# Editing a minibinder against a bacterial helix-turn-helix regulator

The surface covered by the binder is a mostly helical patch on a bacterial helix-turn-helix transcriptional regulator, with nonpolar and charged side chains lying close together. The binder is an 86-residue minibinder. Every structure and binding outcome described here comes from computation rather than experiment.

Target sequence: MASHIQPDKRESDPVCQVFHRAIEIIGRRWTGAIIFALMKRPRRFCEFREAVPDLSDRLLTERLKELEECGILVREVSATRPIQVLYRLTPKGEALDPIFCALGDWARSFDANDAPAAAEAPSLS

Starting binder sequence: PPITEEELRRDAEEIVRLLGNEPGSEAHRGYVNALIASLRRSGRLARRFMGRLARKAAEAGLPERAAEAEARFERLLRRVERSRRQ

Co-folded model of the target and the binder:
Amino acid sequence: MASHIQPDKRESDPVCQVFHRAIEIIGRRWTGAIIFALMKRPRRFCEFREAVPDLSDRLLTERLKELEECGILVREVSATRPIQVLYRLTPKGEALDPIFCALGDWARSFDANDAPAAAEAPSLS
Amino acid sequence: PPITEEELRRDAEEIVRLLGNEPGSEAHRGYVNALIASLRRSGRLARRFMGRLARKAAEAGLPERAAEAEARFERLLRRVERSRRQ
């Protein structure tokens, strides 16, 4: 069979399933902010408030559980006293850093009309 | 000559190993793939990611290996950038 069916019309191809699933994980409300907060350091639950002040405790709980289930972060019990539970990025989570940095660059390129009423996602780049 | 895919992967694998990630582990494979993807997109983004991994390795007790990994990364980055200009 000839393979000349649309040399430049690849737009009919379906979206890659791996990419789609990745976007559905990291694109949920508040998820990027939670991941960015952990890129600076591991955190206890109460320490997310300073980085993501508008996020309710109930929604934070749900997002942390979802991110743990998909392997982006882990929940660790500290070895020191007092005993504390820390949330930390896994290598899978850490590997999002250059992606999120690029996303921040893109967002700032179009920032002329954005009102900075909310705190920016932490971008120390 | 342009850097081959095999050379790029081999160098990235050694860099990530030096940072304390055992070849064959999920962490090693994931970091290697992420580093390669960053290198293909932007030297600036790749350098930022490399710096993050190197700082984590140094904090985990591997400062000399982290420094060597960064030196190898800079050589790799220069090769990748030269290959793009052909």
């Amino acid at each position: 069979m000839a393979s000349h069916i649309q040399p430049d019309k690849r737009e009919s191809d379906p979206v890659c399933q791996v990419f789609h699933r990745a976007i559905e994980i990291i694109g949920r409300r508040w998820t990027g902010a939670i991941i960015f907060a952990l890129m600076k350091r591991p955190r206890r639950f109460c320490e997310f408030r300073e980085a993501v002040p508008d996020l309710s405790d109930r929604l934070l709980t749900e997002r942390l559980k979802e991110l743990e289930e998909c392997g982006i972060l882990v929940r660790e019990v500290s070895a020191t006293r007092p005993i504390q539970v820390l949330y930390r990025l896994t290598p899978k989570g850490e590997a999002l850093d250059p992606i999120f940095c690029a996303l921040g660059d893109w967002a700032r390129s179009f920032d002329a009309n954005d009102a900075p009423a909310a705190a920016e996602a932490p971008s120390l780049s | 000559p342009p850097i081959t895919e095999e050379e790029l992967r081999r160098d990235a694998e050694e860099i990530v190993r030096l940072l304390g990630n055992e070849p064959g582990s999920e962490a090693h494979r994931g970091y290697v793939n992420a580093l390669i993807a960053s290198l293909r997109r932007s030297g600036r983004l790749a350098r930022r990611f490399m710096g993050r991994l190197a700082r984590k390795a140094a904090e985990a007790g591997l400062p000399e290996r982290a420094a060597e990994a960064e030196a190898r990364f800079e050589r790799l980055l220069r090769r990748v950038e030269r290959s793009r200009r052909q």

Each variant is built from and compared with the best design so far, called the template. Edits always refer to the binder.

## 1. G30I

G30I replaces a glycine in binder helix 2. The starting design has no reliable pose, so Gly30 has no assignable contacts. The binder with G30I is predicted to outbind the starting design and becomes the template. Ile30 rests against target Pro91 and Lys92. It probably supplies nonpolar surface that glycine lacks, and may also steady the helix.

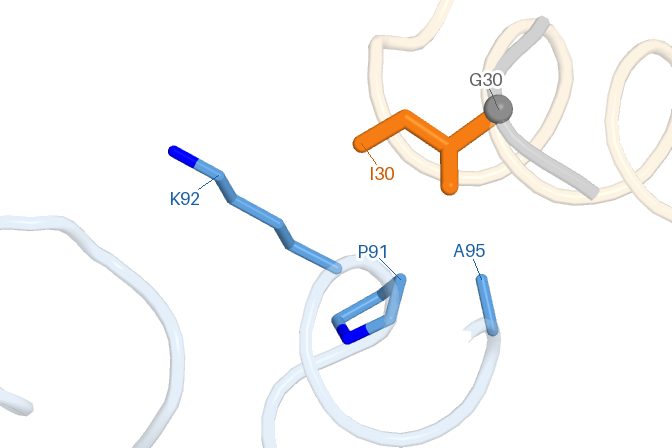
G30I beside target Pro91, Lys92 and Ala95, with the old side chain in gray, the new one in orange and target residues in blue. The close-ups each come from a single predicted structure, whose polar contacts are dashed; some don't hold up in repeat predictions, and the text doesn't count them.

## 2. A27S

A27S adds a hydroxyl to Ala27, a helix 2 residue touching target Pro91. The edit is expected to leave binding about as it is, and is not kept. Ser27 makes the same contact, suggesting that either small side chain fits here.

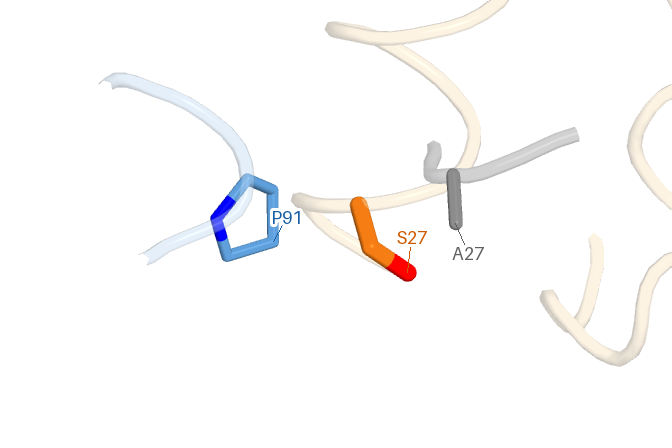
A27S next to target Pro91.

## 3. R44W

R44W changes Arg44 in helix 3, which forms a salt bridge with target Asp105. The predicted call is reduced binding, and the template stands. The variant cannot be placed on the target with confidence. Tryptophan is bulky and uncharged, so loss of the ion pair and poor fit are both plausible causes.

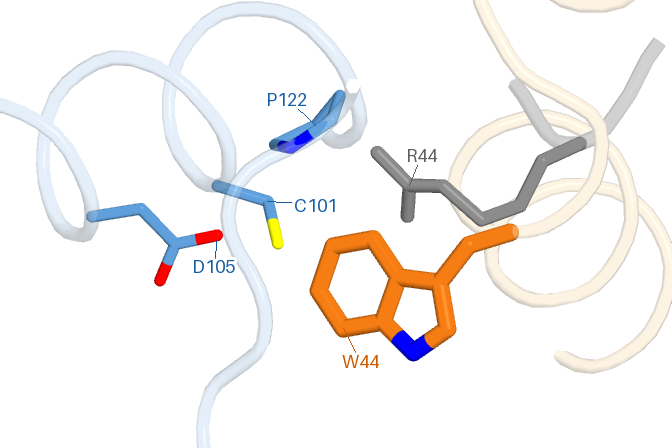
R44W with target Cys101, Asp105 and Pro122.

## 4. K56Q

K56Q neutralizes Lys56 in helix 3, which lies against target Glu94 and pairs with its charge. The computed binding call is essentially no change, so lysine stays. Gln56 hydrogen-bonds to Glu94, which apparently serves about as well as the salt bridge.

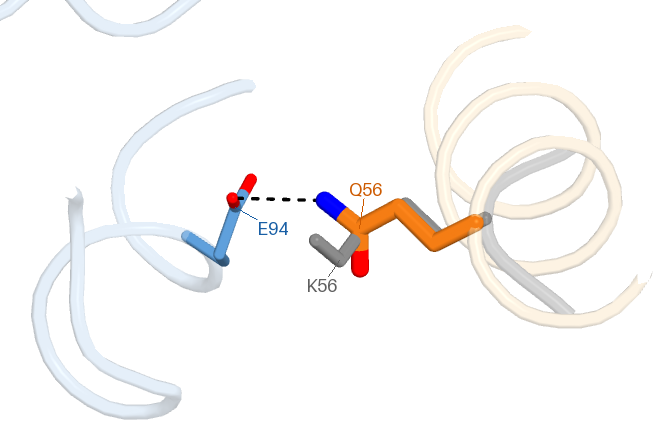
K56Q beside target Glu94.

## 5. A34L

A34L enlarges Ala34, which sits in helix 2 against target Ala95. The binder with A34L is predicted to underperform the template by a wide margin and is dropped. No dependable pose emerges. Contact between alanines implies a close approach of the backbones, probably leaving too little room for leucine.

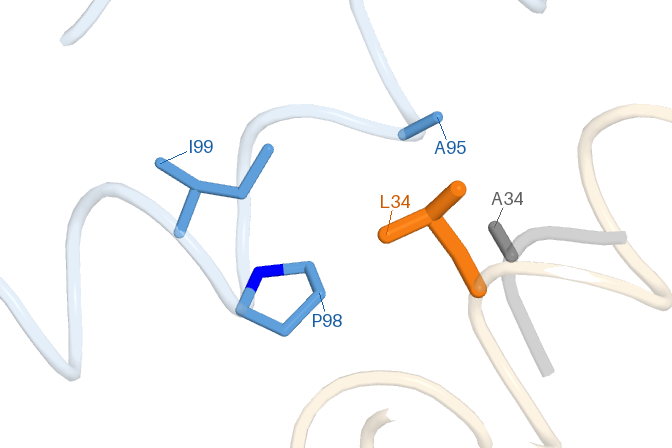
A34L with target Ala95, Pro98 and Ile99.

## 6. R52Y

R52Y replaces Arg52 in helix 3. This arginine hydrogen-bonds to the backbone of target Met39, lies against Met39 and Asp97, and forms a salt bridge with Glu94. The edit is expected to weaken binding sharply and is discarded. The pose becomes uncertain, probably because a rigid, neutral ring cannot reproduce the reach and charge of arginine at this acidic site.

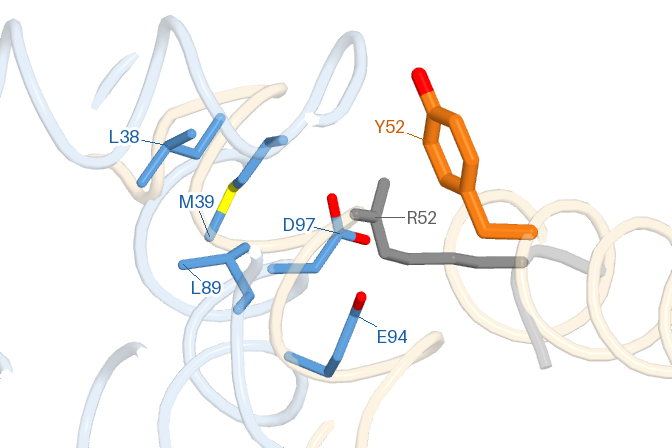
R52Y laid onto the earlier design's pose, near target Met39, Glu94 and Asp97.

## 7. Y31H

Y31H alters Tyr31, a helix 2 residue resting on target Pro91 and Glu94. The predicted call is a large reduction in binding, so tyrosine remains. The model finds no convincing placement. Aromatic rings stack well on proline, and the smaller, more polar histidine may cover this surface less effectively.

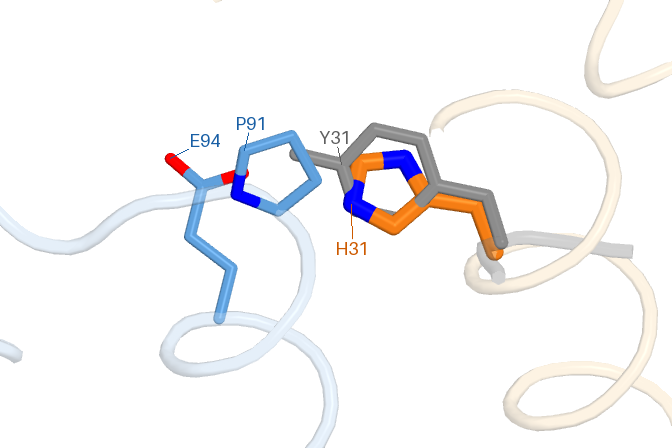
Y31H beside target Pro91 and Glu94.

## 8. S38E

S38E lengthens Ser38 in helix 2, which only grazes target Pro98. The computed binding call is little or no change, and the edit is not adopted. Glu38 makes fuller contact with Pro98, but the cost of bringing a charge near a nonpolar ring may offset that contact.

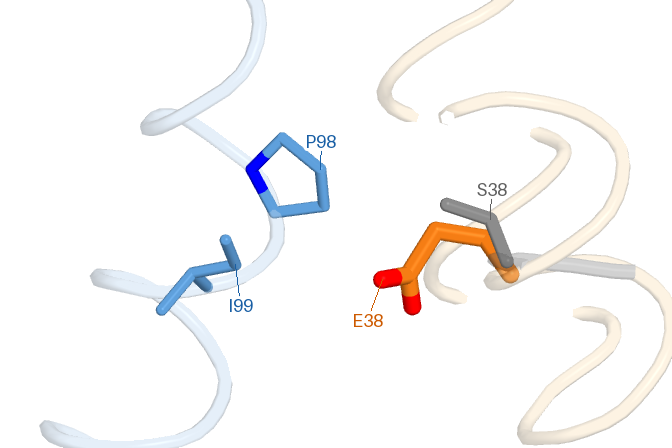
S38E near target Pro98 and Ile99.

## 9. P23V, I30V and K56E

This variant combines P23V, I30V and K56E. Binder Pro23 lies in a loop without lasting target contact, Ile30 touches target Pro91 and Lys92, and Lys56 pairs with target Glu94. The binder with these edits is predicted to underperform the template and is set aside. Its pose is unreliable. Valine shortens the nonpolar contact at position 30, and Glu56 could repel Glu94, but the effects cannot be separated.

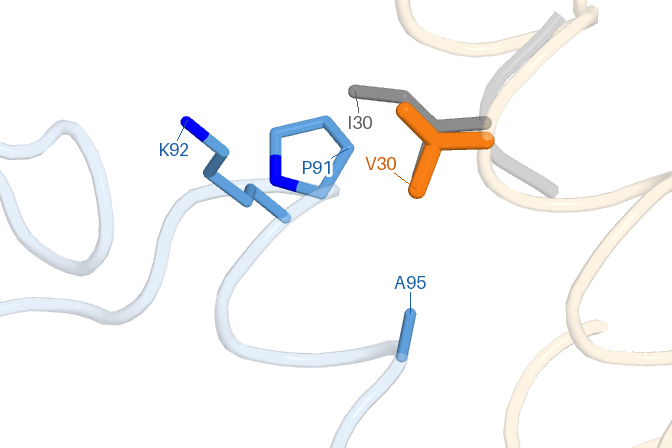
I30V with target Pro91, Lys92 and Ala95.

## 10. F49Y

F49Y adds a hydroxyl to Phe49 in helix 3, whose ring lies on target Ala95 and Pro98. The edit is expected to weaken binding greatly and is not kept. The complex no longer has a well-defined pose. The ring probably occupies a snug, nonpolar space where a hydroxyl either clashes or lacks a partner.

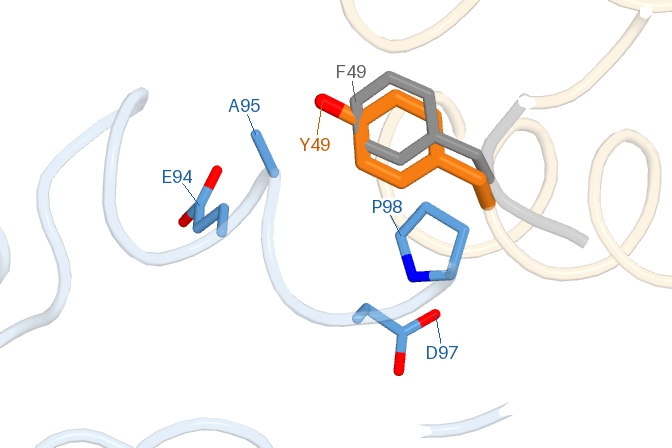
F49Y among target Glu94, Ala95, Asp97 and Pro98.

## 11. E22D

E22D shortens Glu22, a loop residue with no persistent target contact. The predicted call is no real effect on binding, and the template is unchanged. Asp22 keeps the charge and likewise stays off the interface, which probably explains the result.

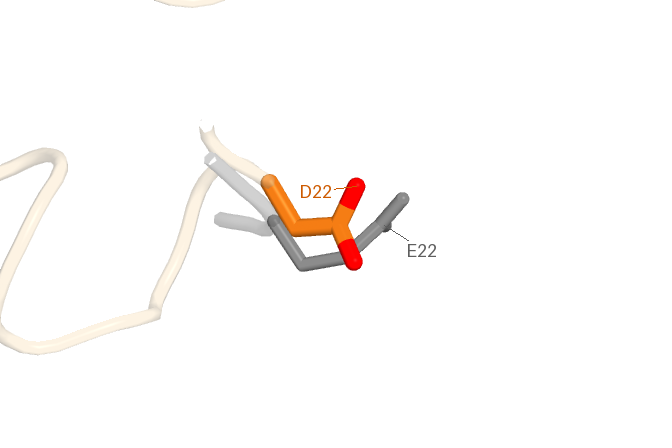
E22D, with no target residue close enough to be drawn.

## 12. R52P

R52P puts proline in place of Arg52, which contacts target Met39, Glu94 and Asp97. The computed binding call is a large loss, so arginine stays. No trustworthy pose is found. Proline may distort helix 3, but the similar result with tyrosine suggests that losing the arginine contacts is a shared cause.

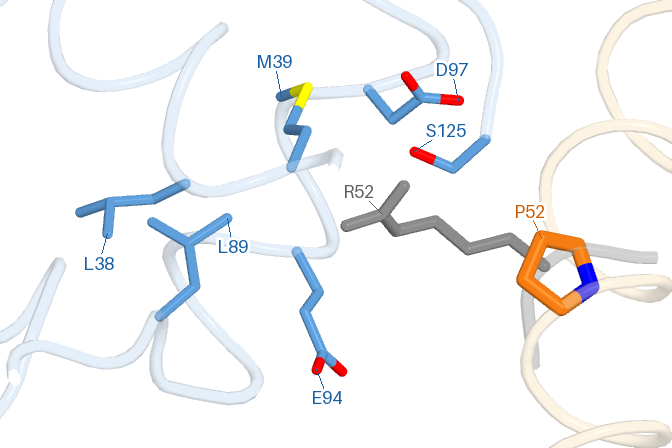
R52P near target Met39, Glu94 and Asp97.

## 13. Y31R, S38M and R44V

Y31R, S38M and R44V are made together. In the template, Tyr31 covers target Pro91 and Glu94, Ser38 brushes Pro98, and Arg44 pairs with Asp105. The binder with these edits is predicted to fall far below the template and is dropped. Its placement is uncertain. Earlier single edits point to positions 31 and 44 as likely contributors, although none of these substitutions is tested alone.

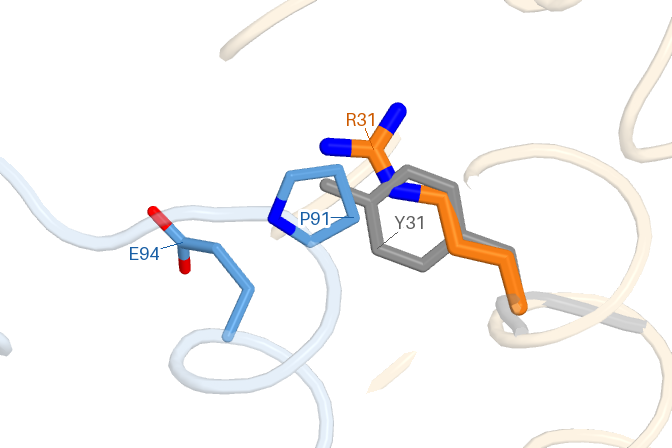
Y31R laid onto the earlier design's pose, beside target Pro91 and Glu94.

## 14. V32P, R41Y and L45V

This variant carries V32P and R41Y in helix 2 and L45V in helix 3. Neither Val32 nor Arg41 makes steady contact with the target, while Leu45 touches target Cys101. The combination is expected to improve binding greatly and becomes the template.

Tyr41 lies against target Ala102 and Asp105 and hydrogen-bonds to Asp105. Val45 touches both Pro98 and Cys101, whereas Pro32 stays off the interface. Elsewhere, binder Glu26 gains contact with Pro91, Ser38 settles onto Pro98, and Arg44 comes near the like charge of target Arg108. The tyrosine plausibly extends the interface while the smaller valine allows closer seating, but no edit can be credited individually.

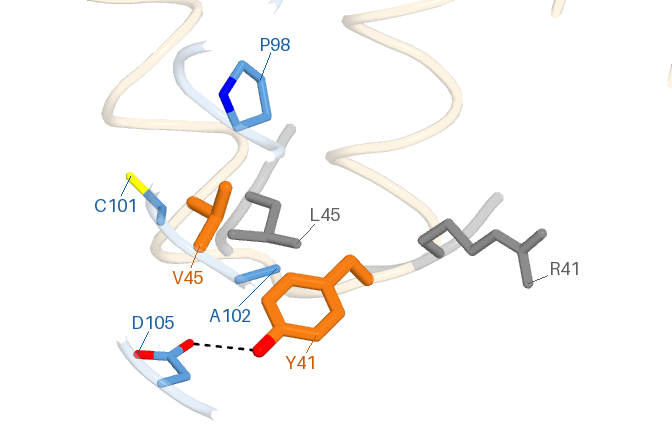
L45V and R41Y with target Pro98, Cys101, Ala102 and Asp105.

## 15. Y31F, R48E and R52D

Y31F, R48E and R52D are combined. Tyr31 rests on target Pro91 and Glu94. Arg48, in helix 3, pairs with target Asp97 and touches Cys101, while Arg52 engages target Met39 and Glu94. The predicted call is severely reduced binding, and the template stands. The variant lacks a credible pose. Reversing both charges beside acidic target residues probably causes repulsion, and the effect of removing the Tyr31 hydroxyl remains unknown.

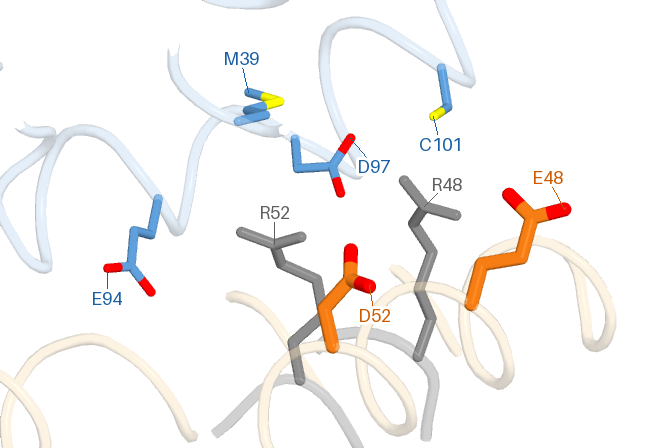
R52D and R48E with target Met39, Glu94, Asp97 and Cys101.

## 16. E26Y, Y31A and Y41H

E26Y, Y31A and Y41H all lie in helix 2. Glu26 touches target Pro91, Tyr31 covers Pro91 and Glu94, and Tyr41 meets Ala102 and Asp105. The computed binding call is a large loss, and none of the edits is kept. The pose is unresolved. Removing the Tyr31 ring is a likely contributor, given the Y31H result, but the other edits may also matter.

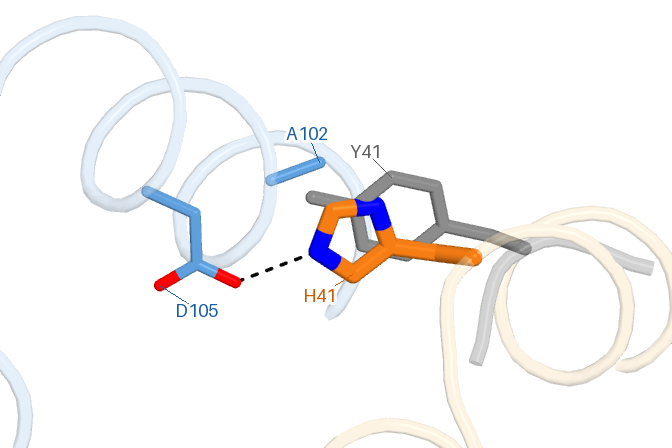
Y41H beside target Ala102 and Asp105.

## 17. A37F

A37F enlarges Ala37, a helix 2 residue with no stable target contact. The binder with A37F is predicted to outbind the template and replaces it. Phe37 reaches target Pro98 and Ile99, probably burying nonpolar surface that alanine is too short to cover.

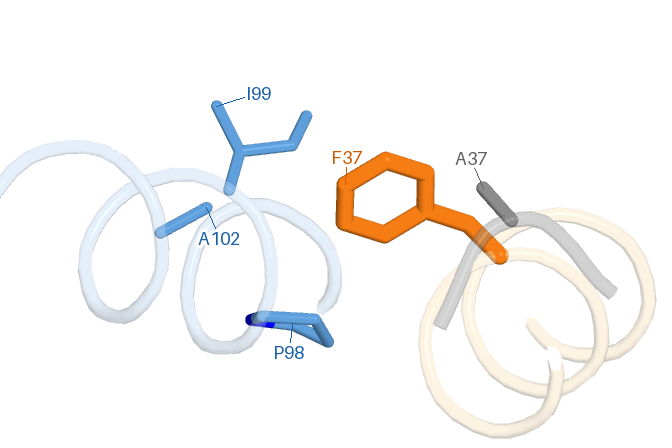
A37F with target Pro98, Ile99 and Ala102.

## 18. F37H, R44K and R52K

This variant combines F37H, R44K and R52K. Phe37 covers target Pro98 and Ile99, Arg44 pairs with Asp105 near Arg108, and Arg52 contacts Met39 and forms salt bridges with Glu94 and Asp97. The edits are expected to weaken binding and are not adopted.

His37 and Lys44 make no steady target contact. Lys52 retains the salt bridges and the Met39 interactions but no longer rests against Asp97, and binder Lys56 loses its close fit against Glu94. The contacts lost at positions 37 and 44 may explain much of the decline, though no edit is isolated.

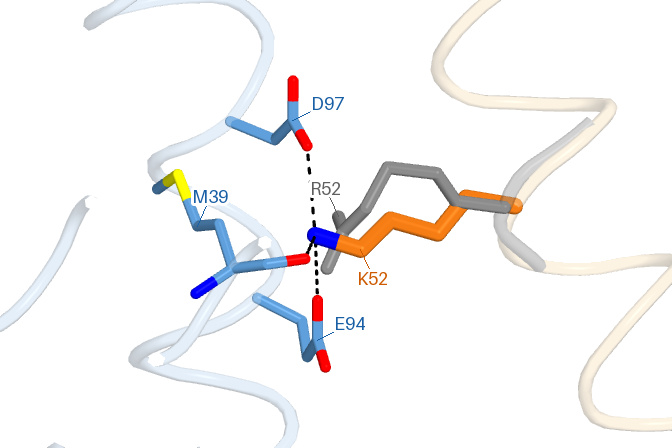
R52K with target Met39, Glu94 and Asp97.

## 19. K56Y

K56Y places an aromatic ring at Lys56, which lies against target Glu94 and forms a salt bridge with it. The predicted call is about equal binding, so the template is retained. Tyr56 rests on Glu94 and hydrogen-bonds to it. As with glutamine, a neutral donor appears able to stand in for the charge.

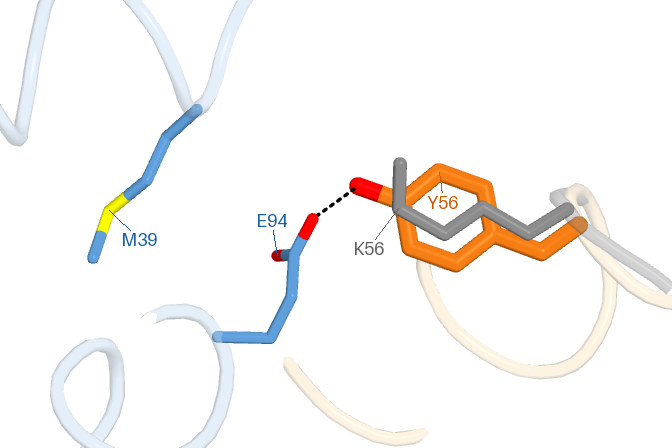
K56Y near target Met39 and Glu94.

## The best design and the target's preferences

The best design is variant 17, which carries G30I, V32P, A37F, R41Y and L45V. Its modelled interface is confident, and its predicted binding is far better than that of the starting design.

Final binder sequence: PPITEEELRRDAEEIVRLLGNEPGSEAHRIYPNALIFSLRYSGRVARRFMGRLARKAAEAGLPERAAEAEARFERLLRRVERSRRQ

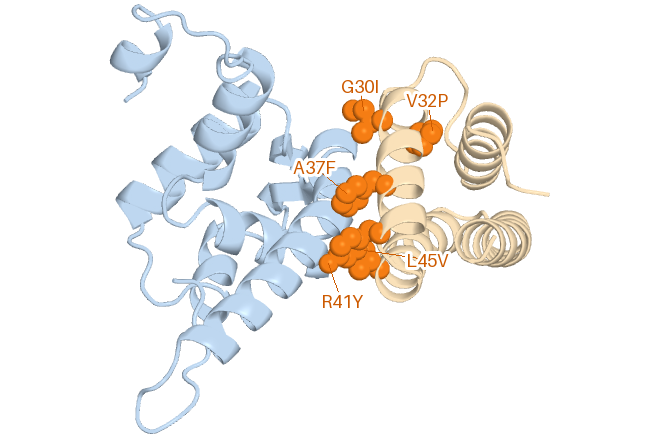
The final complex, with the target in pale blue, the binder in pale orange and side chains that differ from the start as orange spheres.

The predictions favor nonpolar coverage of the target from Pro91 to Ala102 by binder helices 2 and 3. Ile30 meets target Lys92, Tyr31 covers Pro91 and Glu94, Phe37 reaches Pro98 and Ile99, and Phe49 lies over Ala95, Asp97 and Pro98. Size appears to matter locally: position 37 benefits from a large ring, whereas position 34, facing Ala95, favors alanine over leucine. Tyr41 and Val45 extend the coverage over Ala102 and Cys101, although their support comes only from a combined edit that includes Pro32.

The target's acidic residues favor positive or hydrogen-bonding partners. Binder Arg52 pairs with Glu94 and Asp97 while reaching the Met39 backbone, Arg48 pairs with Asp97, and Arg44 pairs with Asp105. Position 56 accepts lysine, glutamine or tyrosine opposite Glu94, and positions 22, 27 and 38 tolerate the single edits tried.

The predictions argue against added bulk at position 34, a hydroxyl on Phe49, replacement of Tyr31 and loss of arginine at 44 or 52. Less directly, they also disfavor negative charges facing target Glu94 and Asp97.